Client: The target is menaquinone-dependent protoporphyrinogen oxidase from Nocardioides.

Target sequence: MTVLVAYGSRYGATRAIAERLGETLRAAGLDADVREATARLDARPYDAFVVGSAAYRGSWLRGPVEFVRRHADLLAERPVWLFSSGPLGHARRDDRGRDLLELTRPAEFVELRDTLAPQDLRVFYGALEPGRLRPLDRLIRRLPSGRRWLPAGDFRDWEEIDAWARGIADRLQGTADRSQGA

Starting minibinder: NFLPGETPKERNDRLSDEMEARVAELLYEAVAIGRAAGGNPSPADRRRIRALEAEADALFDRIMRLYGPF

Structure prediction before any mutation:
Amino acid sequence: MTVLVAYGSRYGATRAIAERLGETLRAAGLDADVREATARLDARPYDAFVVGSAAYRGSWLRGPVEFVRRHADLLAERPVWLFSSGPLGHARRDDRGRDLLELTRPAEFVELRDTLAPQDLRVFYGALEPGRLRPLDRLIRRLPSGRRWLPAGDFRDWEEIDAWARGIADRLQGTADRSQGA
Amino acid sequence: NFLPGETPKERNDRLSDEMEARVAELLYEAVAIGRAAGGNPSPADRRRIRALEAEADALFDRIMRLYGPF
Repeated sequence: MTVLVAYGSRYGATRAIAERLGETLRAAGLDADVREATARLDARPYDAFVVGSAAYRGSWLRGPVEFVRRHADLLAERPVWLFSSGPLGHARRDDRGRDLLELTRPAEFVELRDTLAPQDLRVFYGALEPGRLRPLDRLIRRLPSGRRWLPAGDFRDWEEIDAWARGIADRLQGTADRSQGA
Repeated sequence: NFLPGETPKERNDRLSDEMEARVAELLYEAVAIGRAAGGNPSPADRRRIRALEAEADALFDRIMRLYGPF
């Protein structure tokens, strides 16, 4: 069983999530590759997929979207998990009581649910290291709203990320047993 | 307004990109004023810088409330 963990990341936080997912899948005994989703990434060697991206203003980065669309027929026939990283800060809810993980589901989850029938779709909290930001984003962070919406820190829940990866491994190993017994 | 053949998602993406471009224009103009003053802006320059930053701040907050994941 060979699993591809494909990701899009602008500043590294999502890359680290993808790397941790791959580590946990390998610790569970799976052969996992962690790769940046680019135009040249080939899905054909893999039996199962975990695909994710940082999301900005409700949308995934271009690389992961192009990867999924280019391989849609293959991905629709194999097990796929999707993840997104987006919310920052310690709050779980906005000022109206709405769940931030629900509010930050990327638009791509709607389309890809229908086209890929993924096993699960998940949003994780992200991280922001100011030294990695593009010049415009550094300027924005000097503003009161920039500091509020783009707080510096690491907000990732690594226990949640690890538990999700173990659940993926359990599904892949349990599904493989049932397929062999059929 | 929608462009010909534009979906609602494409319209929202275009409008949020236009708003972000405006934030960039405001902030880069503020930087340019400070650079032209050699890092020592006059009181008039400082007032203009603050006005540009206040407009950018309000606009960024609006983008985040309308479109932004956290």

Consultant: All structures and outcomes here are computed predictions, not measurements.

Client: Binder R35, in the first helix, has no steady contact with the target. Would you expect R35->E to destabilise the complex?

Consultant: No, the complex is likely stabilised, and this mutant becomes the parent. E35 makes no steady contact either. Elsewhere, binder S16 gains a hydrogen bond to target R57 and binder P69 meets target L103, while contacts with target A107 and S145 disappear. A more negative binder may suit this arginine-rich surface, but no direct contact explains the gain.

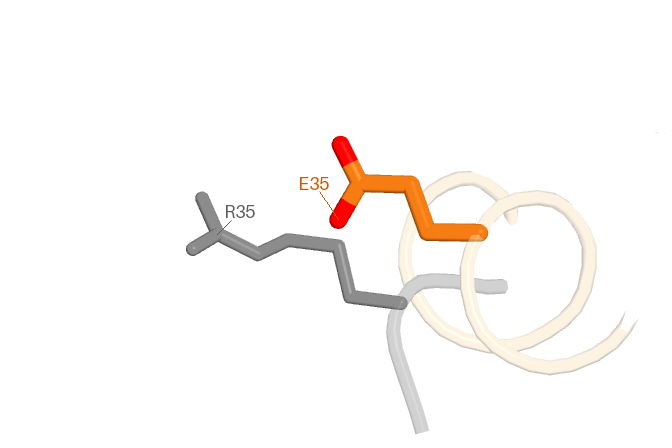
Binder R35->E, with no target residue near enough to draw; close-ups show old side chains in gray, new ones in orange and target residues in blue. Throughout, dashed lines are the polar contacts of just the one model drawn; the text follows the consensus of the predictions, so the two can differ.

Client: Binder Y28, in the same helix, rests against target L139. True or false: Y28->V would boost affinity.

Consultant: False; predicted affinity stays level, so the parent stays. Valine loses that contact, which suggests it is dispensable.

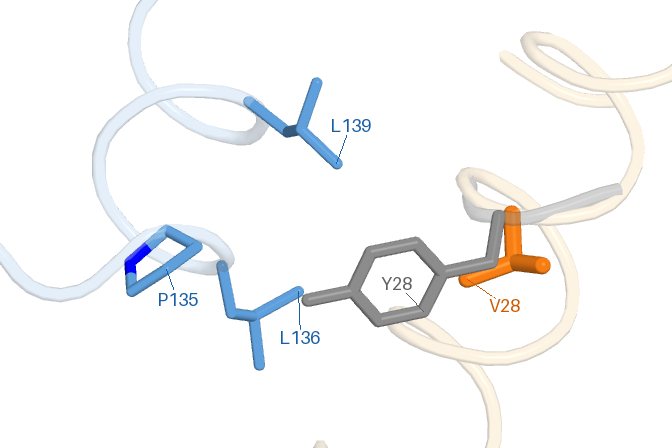
Binder Y28->V beside target P135, L136 and L139.

Client: In the second helix, binder R65 lies against target W149. What's the binding outcome of R65->Y?

Consultant: A predicted reduction. Tyrosine leaves W149 and hydrogen-bonds to target R96, while binder Y67 and P69 lose touch with target R57 and L103. The new bond apparently cannot make up for these losses.

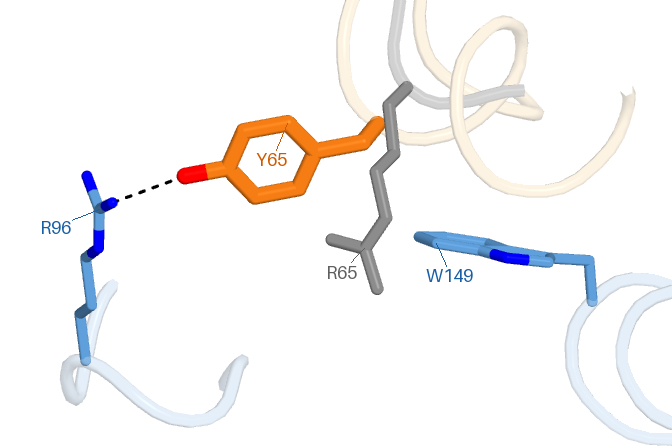
Binder R65->Y with target R96 and W149.

Client: Binder E53, earlier in that helix, touches target L143. E53->F: good idea or bad idea for binding?

Consultant: Neither, really. Modelled binding holds steady. Phenylalanine also touches L143, and binder A56 now joins it, but the extra hydrophobic surface seems to add little.

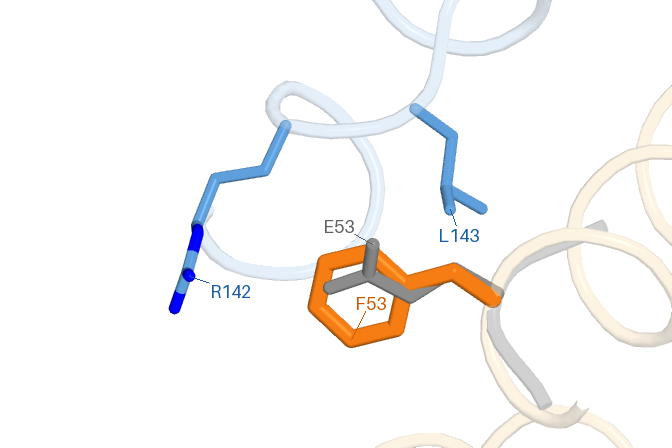
Binder E53->F near target R142 and L143.

Client: Binder A56 only grazes target L143 in the parent. Any binding benefit from A56->S?

Consultant: No benefit and no harm are predicted. Serine brushes L143 just as lightly, and its hydroxyl finds no partner on the target.

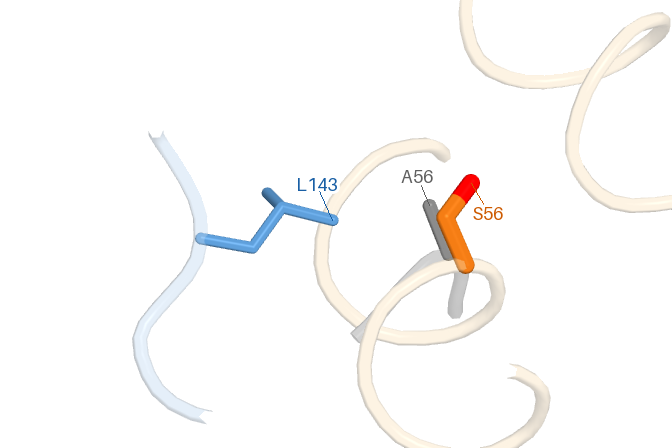
Binder A56->S next to target L143.

Client: Binder M64, in the second helix, sits against target W149. Does M64->I improve recognition of the target?

Consultant: No, predicted recognition worsens. Isoleucine still reaches W149, but binder K9 loses its hydrogen bond to target S59, and binder P69 parts from target L103. A stiffer, branched side chain may fit the tryptophan less comfortably than flexible methionine.

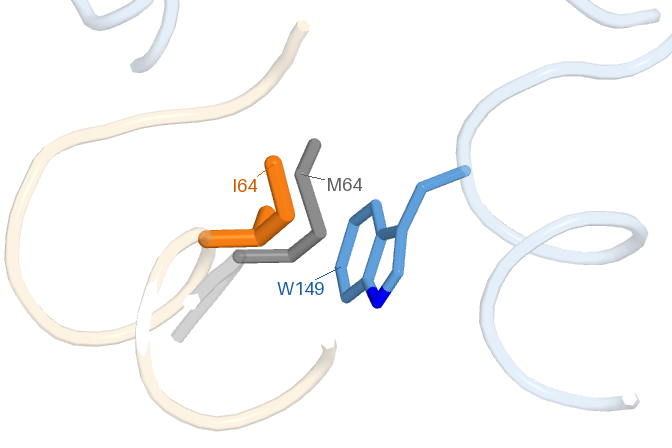
Binder M64->I against target W149.

Client: Would you expect M64->Y, at that same contact with W149, to destabilise the complex?

Consultant: Yes, it is likely destabilised. Tyrosine keeps the contact and binder R65 gains a salt bridge to target D95, but binder D57 and Y67 lose packing with target S145 and R57. Both replacements touch W149, so methionine's advantage is probably its adaptable shape.

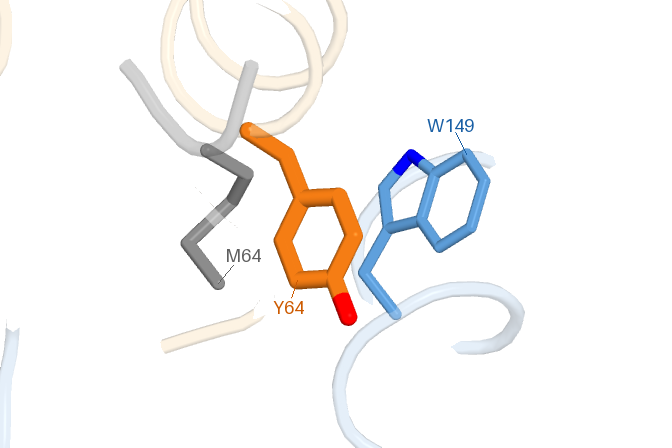
Binder M64->Y against target W149.

Client: Binder D61, a turn earlier, forms a salt bridge with target R148 and a hydrogen bond with W149. True or false: D61->E would raise affinity.

Consultant: False; computed affinity is about the same. Glutamate preserves both interactions and also leans on W149. Either acid seems able to present the carboxylate.

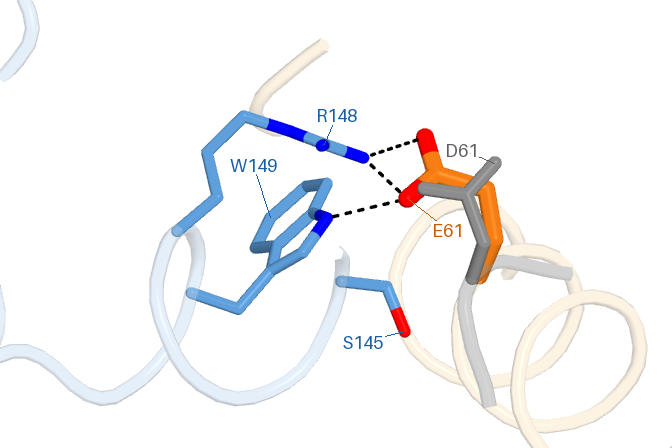
Binder D61->E with target S145, R148 and W149.

Client: Binder G68, in the C-terminal loop, makes only glancing contact with target W149. What does G68->Y do to binding?

Consultant: It brings a predicted improvement, and this becomes the parent, carrying E35 with it. The tyrosine nestles against target T104 and W149 and hydrogen-bonds to the backbone of target G58. Binder F70 gains contacts with target D94 and L103, plus a backbone hydrogen bond to R148, although the S16 bond and P69's contact with L103 go. The ring probably fills space that glycine leaves empty, anchoring the tail.

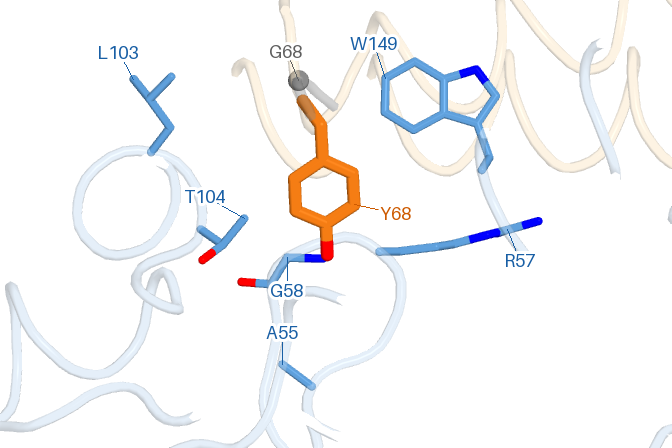
Binder G68->Y among target A55, R57, G58, L103, T104 and W149.

Client: Binder K9, in the first helix, hydrogen-bonds to target S59. Is K9->R a good or bad idea?

Consultant: Neither; predicted binding hardly moves. Arginine keeps that bond and adds one to the backbone of target R57, while binder F70 loses its bond to target R148. The changes may cancel.

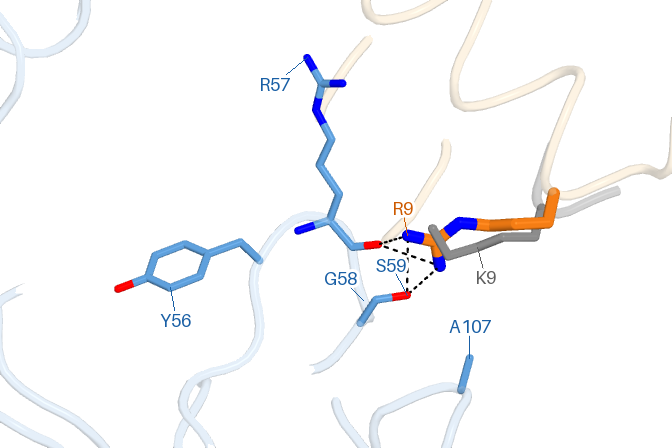
Binder K9->R near target Y56, R57, G58, S59 and A107.

Client: Binder D57, in the second helix, fits against target L143, P144 and S145, hydrogen-bonding to S145 through both side chain and backbone. Any benefit from D57->L?

Consultant: None. It's a large predicted liability. Leucine touches L143 and S145 but loses the hydrogen bonds, and binder F60 pulls away from target S145 and G146. Its hydrophobic bulk may spoil the close approach to this stretch of target backbone.

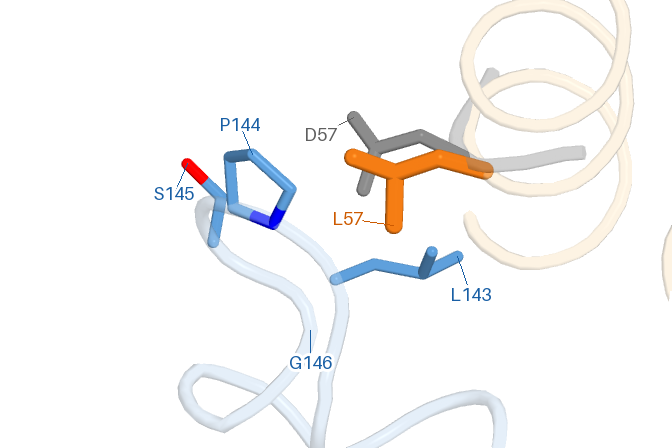
Binder D57->L facing target L143, P144, S145 and G146.

Client: Binder E20, in the first helix, has salt bridges with target R57 and R134, touches L136 and lies near the like-charged D137. Does E20->H improve recognition?

Consultant: No; recognition is unaffected in the prediction. Histidine gives up the salt bridges and only skims L136. Relief of the repulsion from D137 may offset that loss, or the bridges may contribute little.

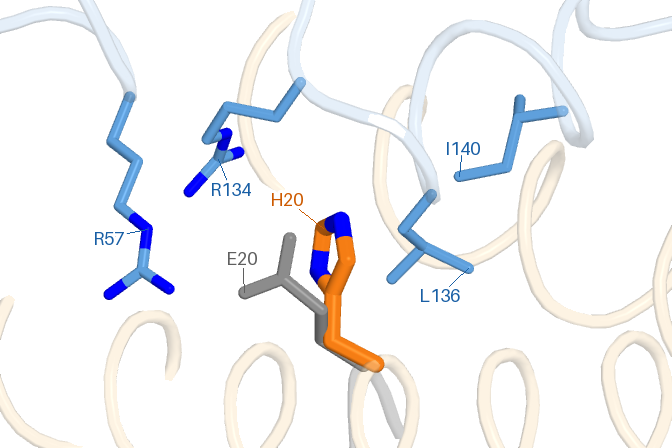
Binder E20->H with target R57, R134, L136 and I140.

Client: Back to binder D57 and its hydrogen bonds with target S145. Would you expect D57->Y to destabilise the complex?

Consultant: Yes, the predicted destabilisation is large. Tyrosine touches P144 and S145 and retains the backbone hydrogen bond, but the side-chain bonds and the L143 contact vanish. As with leucine, crowding is a plausible cause.

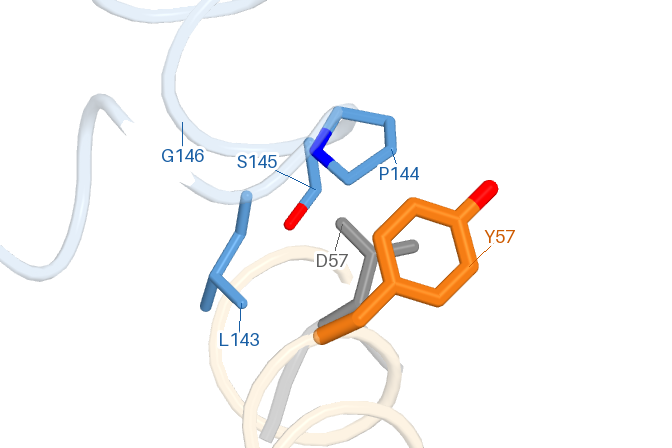
Binder D57->Y facing target L143, P144, S145 and G146.

Client: Binder F60, a turn further along, is surrounded by target I140, S145, G146, W149 and L150. True or false: F60->L would boost affinity.

Consultant: False; predicted affinity falls sharply. Leucine reaches only I140, and binder E20 also loses its salt bridge to target R134. The pocket seems to need the broad aromatic ring, which a smaller hydrophobic group cannot replace.

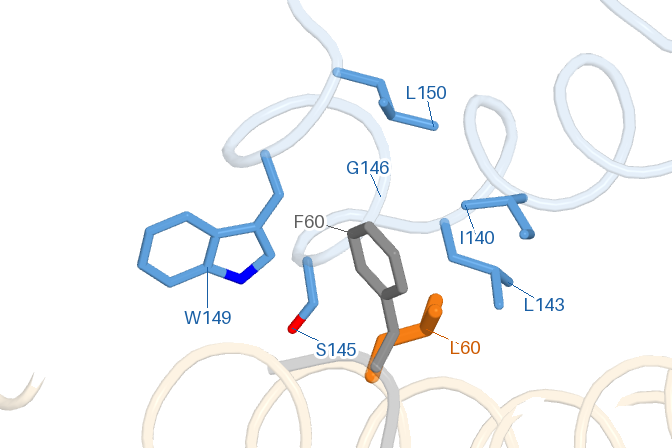
Binder F60->L amid target I140, L143, S145, G146, W149 and L150.

Client: The parent still has E53 against target L143. What's the binding outcome of E53->D?

Consultant: No meaningful shift is predicted. Aspartate maintains the contact. With phenylalanine also tolerated, this position appears fairly indifferent to size and charge.

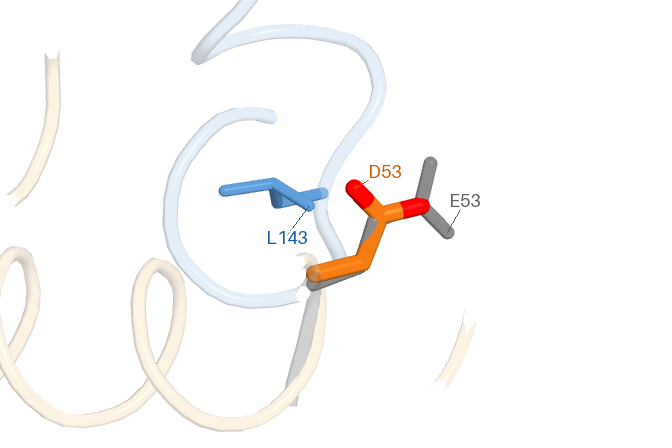
Binder E53->D next to target L143.

Client: D57->G removes the binder side chain that meets target L143, P144 and S145. Good idea or bad idea?

Consultant: Neither, as modelled binding holds steady. Glycine keeps only the backbone hydrogen bond to S145, so aspartate's side-chain bonds look dispensable. That points to bulk as the trouble with leucine and tyrosine, especially since tyrosine keeps the backbone bond too.

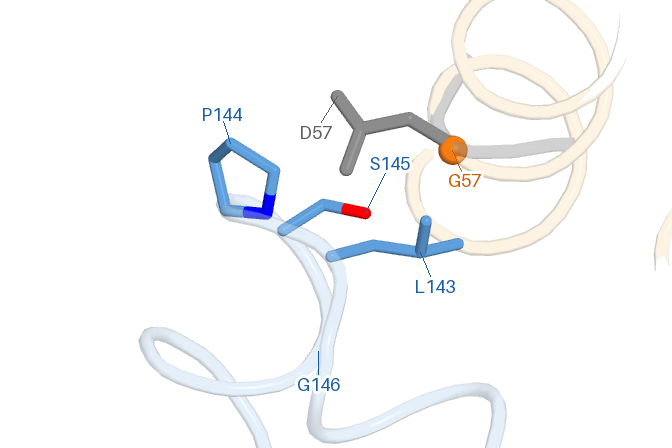
Binder D57->G facing target L143, P144, S145 and G146.

Client: Any benefit from D57->S, again replacing the aspartate bonded to target S145?

Consultant: The prediction shows neither benefit nor harm. Serine reproduces the hydrogen bonds to S145 and touches L143. It does no better than glycine, which supports the idea that being compact matters most here.

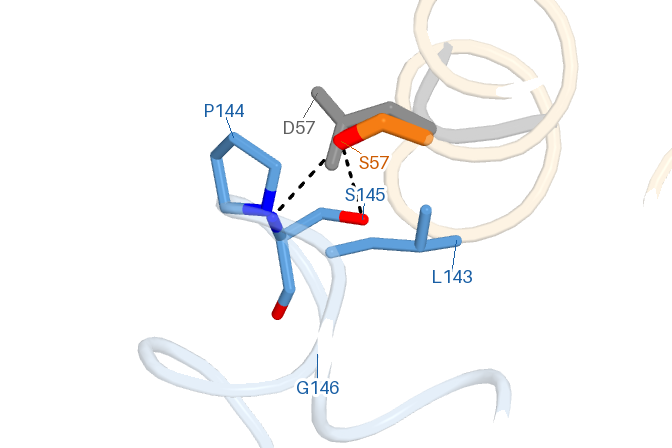
Binder D57->S facing target L143, P144, S145 and G146.

Client: Binder Y68 lies against target T104 and W149 and bonds to the backbone of G58. Does Y68->V improve recognition?

Consultant: No, predicted recognition is far worse. Valine holds on to W149 alone, and binder F70 loses target D94, L100 and L103. New contacts, including F70's backbone bond to target R98, don't compensate. Like glycine, valine lacks tyrosine's reach and hydroxyl, and either could be what secures the tail.

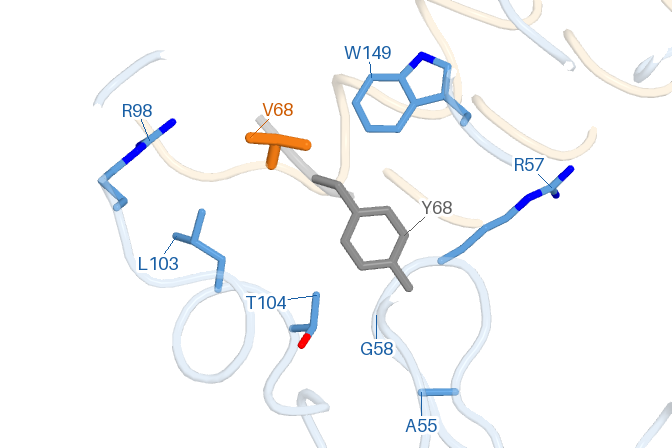
Binder Y68->V among target A55, R57, G58, R98, L103, T104 and W149.

Client: Which design is best overall?

Consultant: The one combining R35->E and G68->Y. It is predicted to bind far better than the starting design, with a confidently modelled interface.

Final sequence: NFLPGETPKERNDRLSDEMEARVAELLYEAVAIGEAAGGNPSPADRRRIRALEAEADALFDRIMRLYYPF

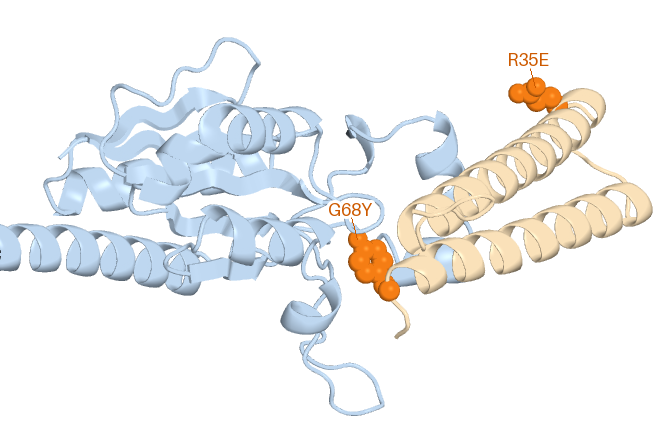
The final complex, with the target pale blue, the binder pale orange and the side chains that differ from the start as orange spheres.

Client: What does this target want from a binder?

Consultant: The predictions favor a close fit around target I140 to L150. That means an aromatic phenylalanine at binder position 60, a compact residue such as aspartate, serine or glycine at 57, and methionine at 64 and arginine at 65 against target W149. Either acid serves at 61, opposite target R148. In the tail, they favor tyrosine at 68, reaching target G58, T104 and W149. Away from the contacts, glutamate is preferred to arginine at 35.

Binder V23, A24, L27 and V31 cover the hydrophobic patch of target L136, L139, I140 and L143, but their importance is untested. Positions 9, 20, 28, 53 and 56 tolerate the replacements tried. The predictions argue most strongly against bulk at 57, leucine at 60 and valine at 68, and also against isoleucine or tyrosine at 64 and tyrosine at 65.